Engineer: How does a nanobody grip a helical surface where nonpolar side chains lie among charged and polar ones? It has to cover the greasy parts without leaving polar groups buried and unpaired. The target is a polymerase nucleotidyl transferase domain-containing protein from Actinomycetota, possibly just one domain of it.

Target sequence: MLDAAAPILRSIAEEHGYSRLAVFGSVARRRARDDSDIDLVVEAPAGISSFDFIRFRQLLEQVLGRQIDLVEYGGLKPGLDDDIRREAVLL

Starting nanobody: QLQLVESGGGLVQAGGSLRLSCTASGSTKNMGWFRQGPGKEREFVAVILIPLGETYYVDSVKGRFTISRDNAKNTLYLQMNSLKSEDTAVYYCAATAPGDGELFAYWGKGTRVTVSS

Analyst: The structures and outcomes here come from a prediction model rather than from measurement, so real binding may differ. Numbering is sequential along each chain and follows no antibody scheme. Each mutant is compared with its parent, the best design so far, and only a mutant that improves on it becomes the new parent.

Engineer: The binder's N30 hydrogen-bonds to the backbone of target Q62. What does N30->S do?

Analyst: Predicted binding is reduced, and the mutant has no reliable docked arrangement. Serine can also donate a hydrogen bond, but it may be too short to reach that backbone.

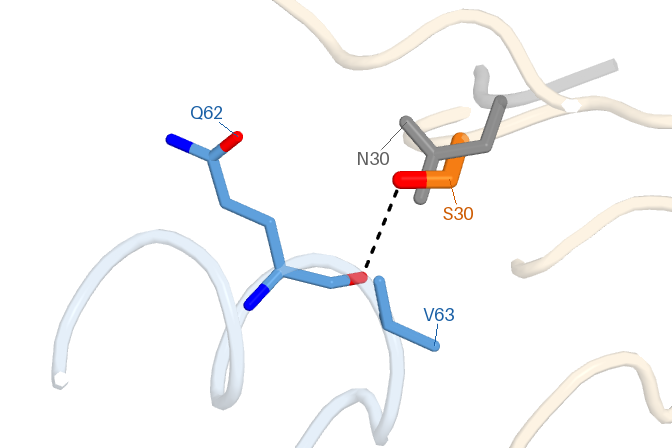
N30->S near target Q62 and V63, with the old side chain gray, the new one orange and target residues blue. These views use one predicted model apiece and draw its polar contacts as dashes; the text follows the consensus of the predictions, so the two can differ.

Engineer: Binder E54 forms a salt bridge with target R55 and rests against L59. What about E54->D?

Analyst: Predicted binding is essentially unchanged, so E54 stays. The shorter aspartate loses the salt bridge and only grazes L59, which suggests that this charge pair contributes little.

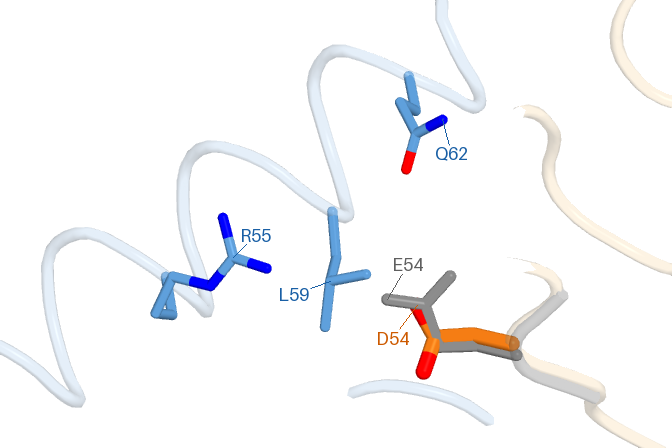
E54->D beside target R55, L59 and Q62.

Engineer: Binder Y56 lies against target S11, I12, E15 and H16, and hydrogen-bonds to H16. How does Y56->S fare?

Analyst: It is computed to be strongly unfavorable, with no dependable placement on the target. Serine keeps a hydroxyl, but presumably cannot cover the helix or reach H16 as tyrosine does.

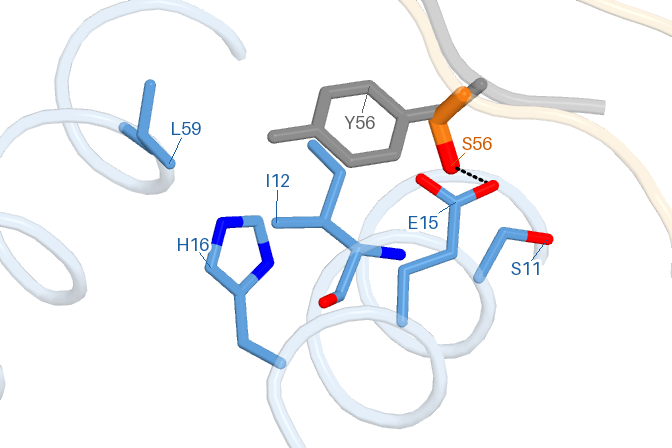
Y56->S with target S11, I12, E15 and H16.

Engineer: Take E54->F + L103->I. The glutamate contacts target R55 and L59, and the leucine touches target A5, V63 and L64.

Analyst: Predicted binding is improved, and both mutations enter the parent. F54 gives up the salt bridge but lies against L59, while I103 keeps the leucine's partners and adds target A4. Binder N30 also gains another hydrogen bond to target Q62. Better nonpolar coverage is a plausible reason, though neither mutation can be credited alone.

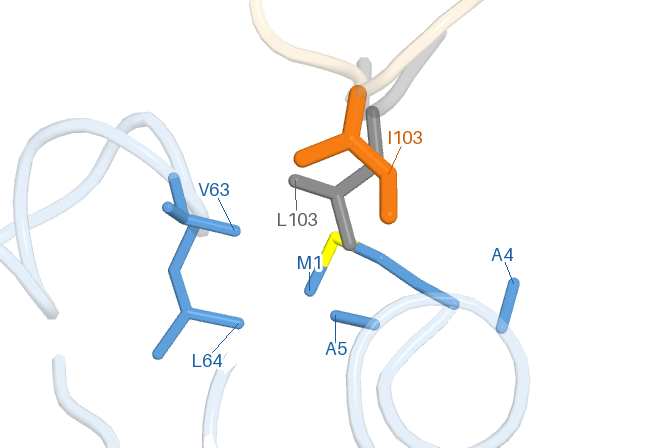
L103->I among target A4, A5, V63 and L64.

Engineer: With I103 now touching target A4, A5, V63 and L64, what follows from I103->F?

Analyst: This is computed to be favorable, and F103 is carried forward. The ring keeps A4, A5 and V63, lets go of L64, and reaches target M1 and I8. Its broader face probably fills more of the nonpolar patch where the target's first helix meets V63.

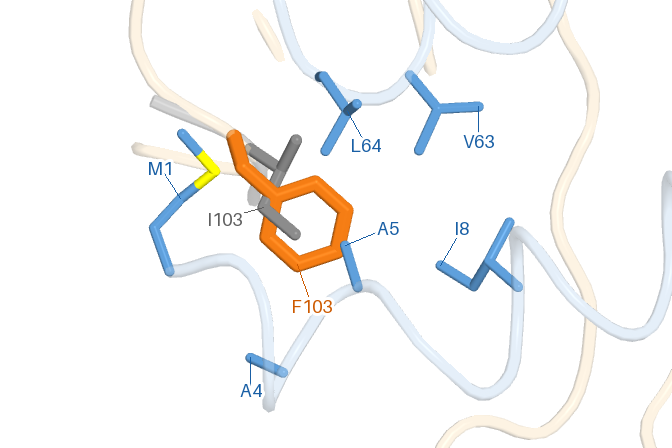
I103->F with target M1, A4, A5, I8, V63 and L64.

Engineer: And Y56->W? The tyrosine still covers target S11, I12, E15 and H16, with its hydrogen bond to H16.

Analyst: Predicted binding is greatly reduced, and the complex becomes uncertain. Tryptophan is aromatic too, but it is bulkier and puts its hydrogen-bond donor elsewhere, so it may not fit the same space.

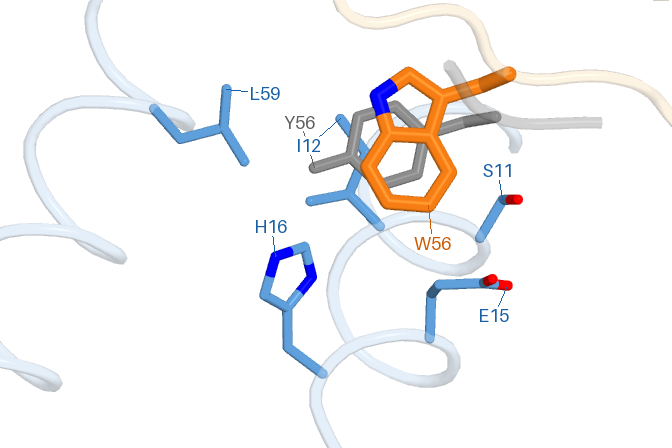
Y56->W beside target S11, I12, E15 and H16.

Engineer: Binder F54 sits against target L59. What happens with F54->M?

Analyst: The mutation is computed to be about neutral, and the parent keeps F54. Methionine only brushes target H16 and L59, so close packing here seems to matter little.

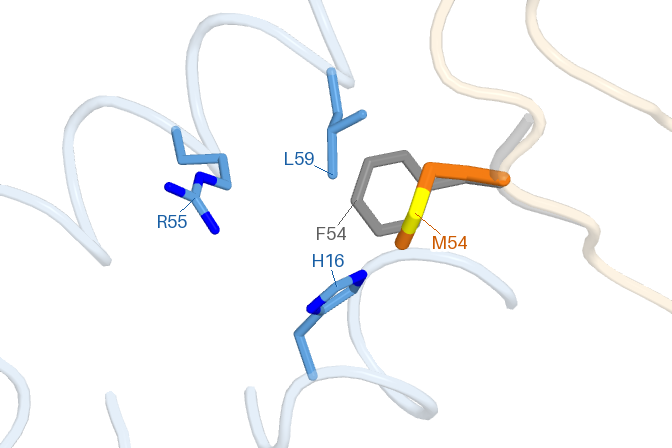
F54->M near target H16, R55 and L59.

Engineer: Consider G101->F + F103->L. The glycine grazes target L64 and G65, and F103 covers target M1, A4, A5, I8 and V63.

Analyst: Together they are computed to be strongly unfavorable. F101 still only skims L64 and G65, and L103 holds just A5 and V63, although binder L49 picks up target Q62. Coverage lost at 103 may be responsible, but bulk or reduced backbone freedom at 101 could also contribute.

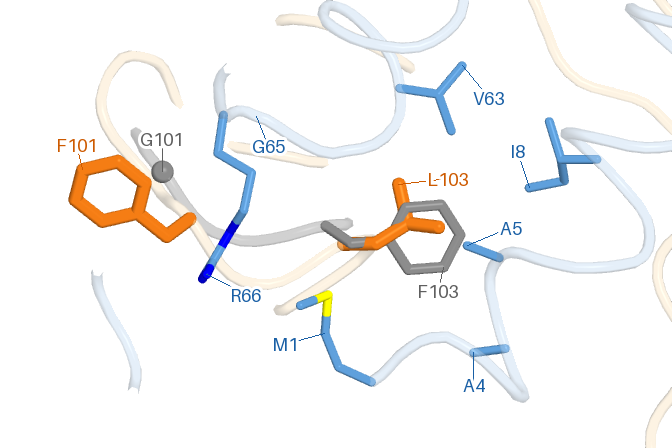
G101->F + F103->L with target M1, A4, A5, I8, V63 and G65.

Engineer: Binder A105 has no consistent contact with the target. What does A105->P give?

Analyst: Predicted binding is improved, so P105 joins the parent. Proline has no lasting target contact either, though binder F54 now also meets target H16. The contacts at 105 don't explain the gain. Proline restricts the backbone and might steady the loop carrying F103, but that is conjecture.

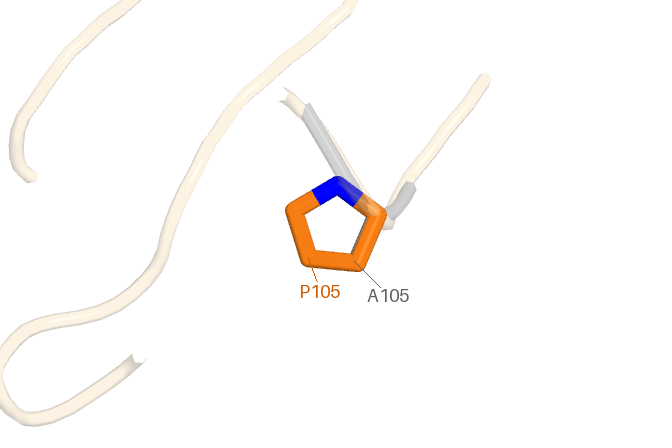
A105->P, with no target residue close enough to be drawn.

Engineer: Binder L52 leans on target R55. How about L52->E?

Analyst: It is computed to be unfavorable. The glutamate hydrogen-bonds to target Q62 instead of pairing with R55, and binder K29 loses its contact with Q62. The new bond probably fails to repay the lost packing and the cost of taking water away from a charge.

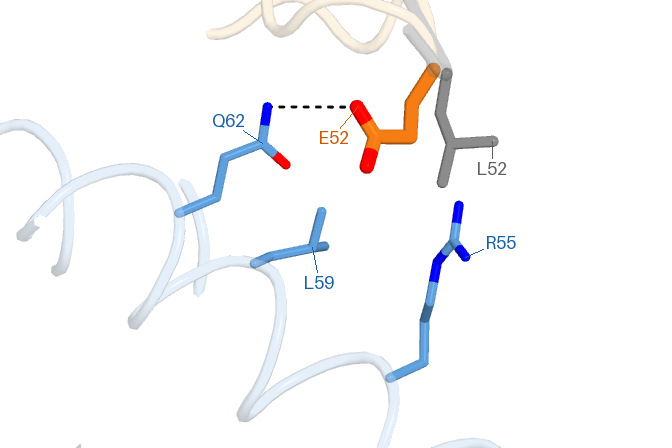
L52->E beside target R55, L59 and Q62.

Engineer: What of F103->L + F104->M? F103 spans target M1, A4, A5, I8 and V63, while F104 lightly touches target I8.

Analyst: Predicted binding is sharply reduced, and no trustworthy binding geometry emerges. Removing the adjacent rings may cost both target coverage and support for the loop, but this mutant alone cannot separate those effects.

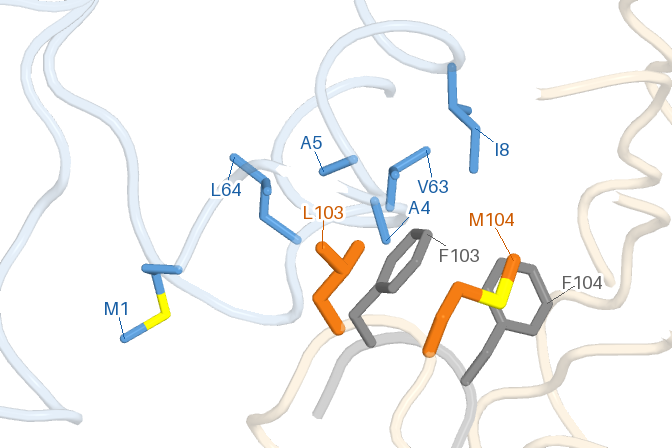
F103->L + F104->M among target M1, A4, A5, I8 and V63.

Engineer: Then Y56->A + F103->D? The tyrosine contacts target S11, I12, E15 and H16, and the phenylalanine covers the target patch around A5 and V63.

Analyst: The pair is computed to be highly unfavorable, leaving the nanobody's position unresolved. Alanine removes a ring and its hydrogen bond, and aspartate brings a charge to a nonpolar surface. Either could account for the loss.

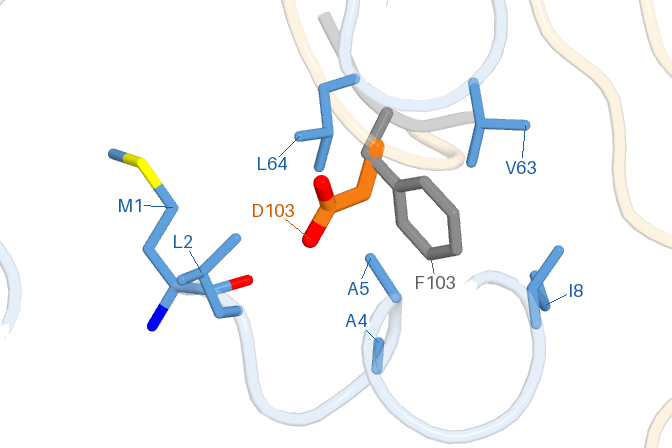
F103->D with target M1, A4, A5, I8 and V63.

Engineer: Binder F54 now contacts target H16 and L59. How does F54->L compare?

Analyst: Predicted binding is about unchanged, and F54 remains. Leucine keeps L59 but not H16, and binder F34 gains contact with target I8. As with methionine, the position appears to accept a nonpolar side chain without a ring.

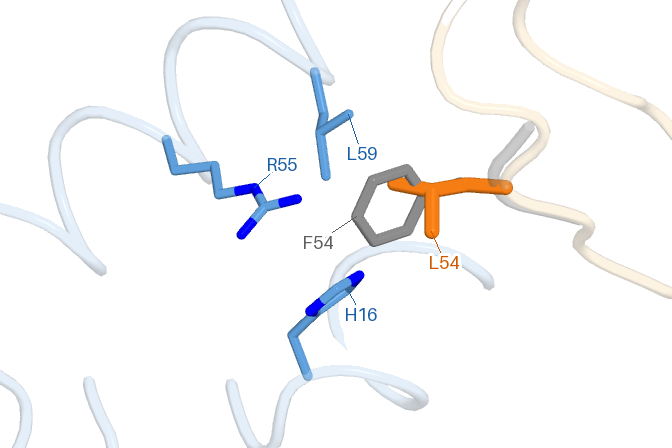
F54->L near target H16, R55 and L59.

Engineer: What does F103->L do by itself, replacing the ring that lies on target M1, A4, A5, I8 and V63?

Analyst: Predicted binding is reduced. Leucine reaches only A5 and V63, while binder K29 loses target Q62 and binder F44 loses target S11. It seems too small to span the patch. The drop is milder than with F103->L + F104->M on the same parent, suggesting that F104->M adds a cost there despite the light contact of F104.

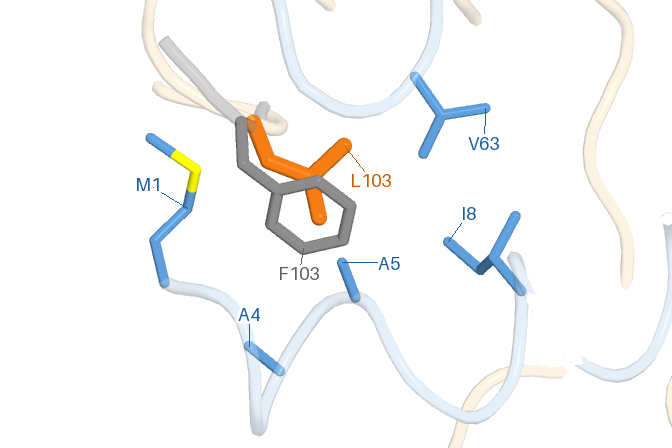
F103->L beside target M1, A4, A5, I8 and V63.

Engineer: Take K29->N + Y56->F. The lysine rests on target Q62, and the tyrosine lies along target S11, I12, E15 and H16, hydrogen-bonded to H16.

Analyst: This mutant is computed to be strongly unfavorable. F56 keeps the same neighbors but lacks the hydrogen bond, and N29 makes no persistent contact. Binder F54 loses H16, while binder L49 gains Q62. The tyrosine hydroxyl may well matter, but the change at 29 prevents assigning the loss to it.

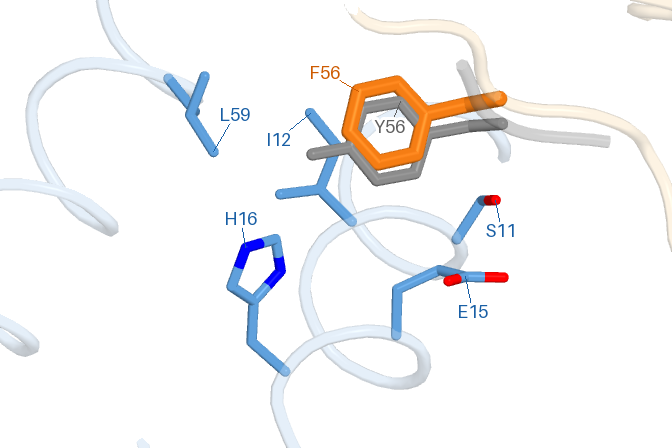
Y56->F with target S11, I12, E15 and H16.

Engineer: And K29->D + F103->L, where K29 touches target Q62 and F103 covers target M1, A4, A5, I8 and V63?

Analyst: Predicted binding is greatly reduced. D29 has no stable partner on the target, and L103 again holds only A5 and V63. The loss exceeds that of F103->L alone, so K29->D appears to add to it, perhaps because a short acid cannot lie along Q62 as lysine's long chain does.

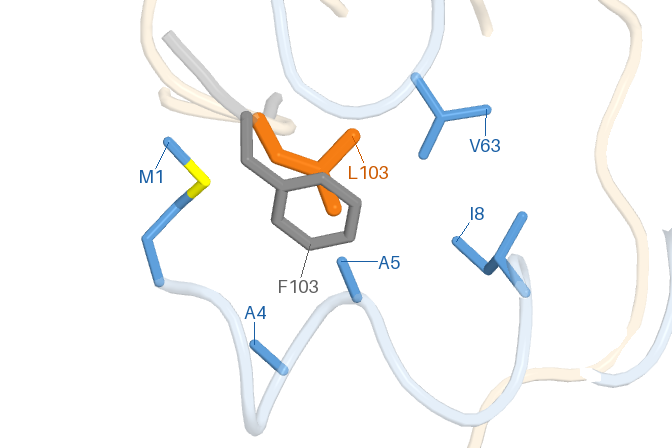
F103->L among target M1, A4, A5, I8 and V63.

Engineer: How does Y56->N fare, given the tyrosine's packing along target S11, I12, E15 and H16 and its bond to H16?

Analyst: It is computed to be very unfavorable, and the docking is too uncertain to describe. Asparagine can form hydrogen bonds, but likely lacks the reach and flat surface that this site favors.

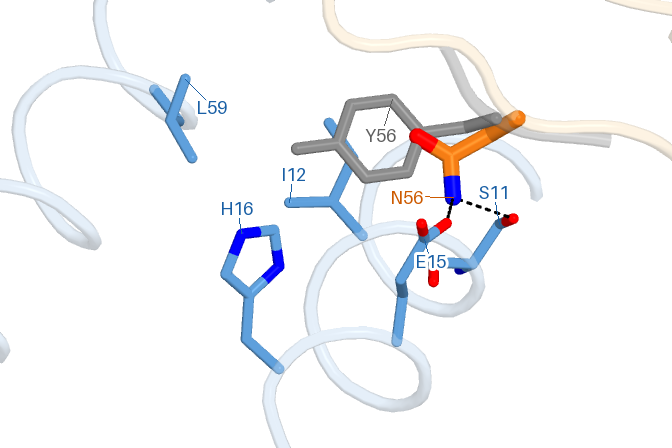
Y56->N near target S11, I12, E15 and H16.

Engineer: Consider N30->M + D100->Y. N30 hydrogen-bonds to target Q62, including its backbone, and D100 just brushes target G65.

Analyst: Predicted binding is reduced. M30 trades those bonds for contact with target V63, and Y100 only grazes target M1 and R66. Binder F103 shifts from target I8 to L64 as binder F104 takes up I8, and binder K29 and F54 lose target Q62 and H16, respectively. The missing hydrogen bonds are a plausible cause, consistent with N30->S, but the effect of M30 is not isolated.

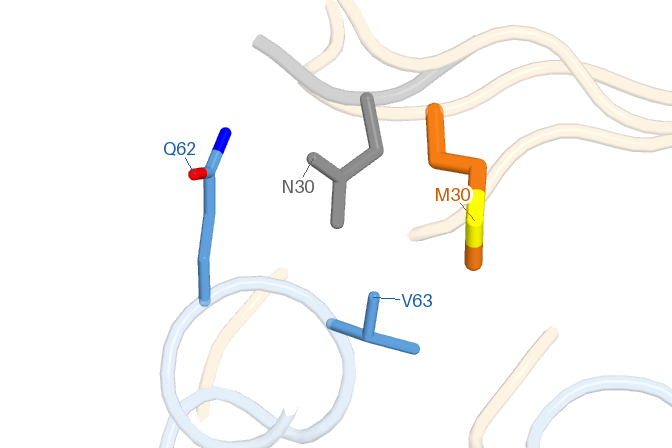
N30->M beside target Q62 and V63.

Engineer: What about Y56->D, at the tyrosine that covers target S11, I12, E15 and H16 and bonds to H16?

Analyst: Predicted binding is steeply reduced, without a credible bound arrangement. Aspartate removes the ring and would put a negative charge near E15. Repulsion may contribute, but neutral replacements also fare badly, so losing tyrosine's particular fit is the likelier common cause.

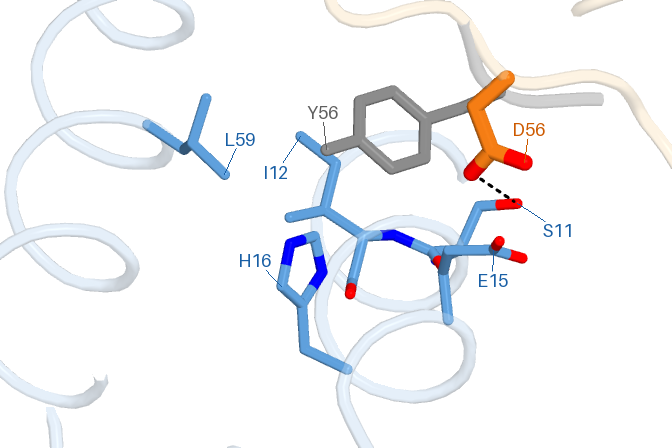
Y56->D with target S11, I12, E15 and H16.

Engineer: Which design comes out best overall?

Analyst: The one carrying E54->F + L103->F + A105->P, with position 103 reached by way of isoleucine. Its predicted binding is greatly improved over the start, and its modelled interface is moderately confident.

Final nanobody: QLQLVESGGGLVQAGGSLRLSCTASGSTKNMGWFRQGPGKEREFVAVILIPLGFTYYVDSVKGRFTISRDNAKNTLYLQMNSLKSEDTAVYYCAATAPGDGEFFPYWGKGTRVTVSS

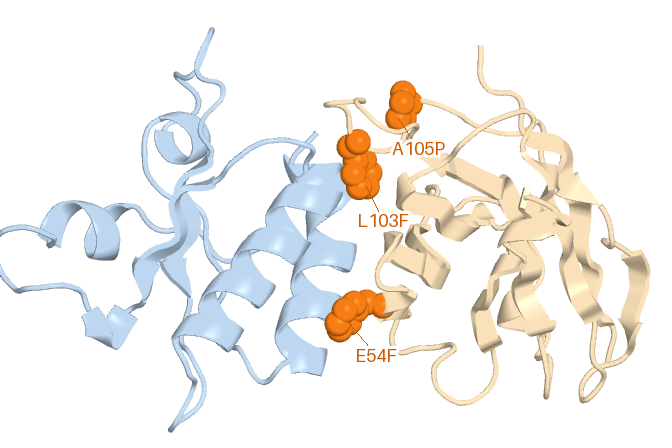
The whole final complex, with the target pale blue, the binder pale orange and side chains that differ from the start as orange spheres.

Engineer: So what does this target want from a binder?

Analyst: The predictions favor two aromatic anchors with different jobs. Tyrosine at binder position 56 lies along the partly polar stretch of target S11, I12, E15 and H16 and hydrogen-bonds to the histidine. Phenylalanine at 103 spans the nonpolar patch of target M1, A4, A5, I8 and V63 better than leucine or isoleucine does.

Around target Q62, they favor asparagine at binder position 30 for its hydrogen bonds and probably lysine at 29 for its reach, alongside a backbone hydrogen bond from binder I50. Leucine is preferred to glutamate at 52, and proline to alanine at 105. Position 54 is tolerant, with phenylalanine, methionine and leucine about equal, and its original salt bridge looks dispensable. The modelled interface also has binder F44 on target P7, I8 and S11, binder L49 on target V63, and binder K62 paired with target E14 and E15, though no mutant tests these.

The predictions argue against making 56 smaller or bulkier, shrinking 103, or assuming that an acid near an arginine will form a salt bridge. On evidence from combined mutations only, they also discourage removing the hydroxyl at 56, putting methionine at 104, and placing an acid at 29 or 103.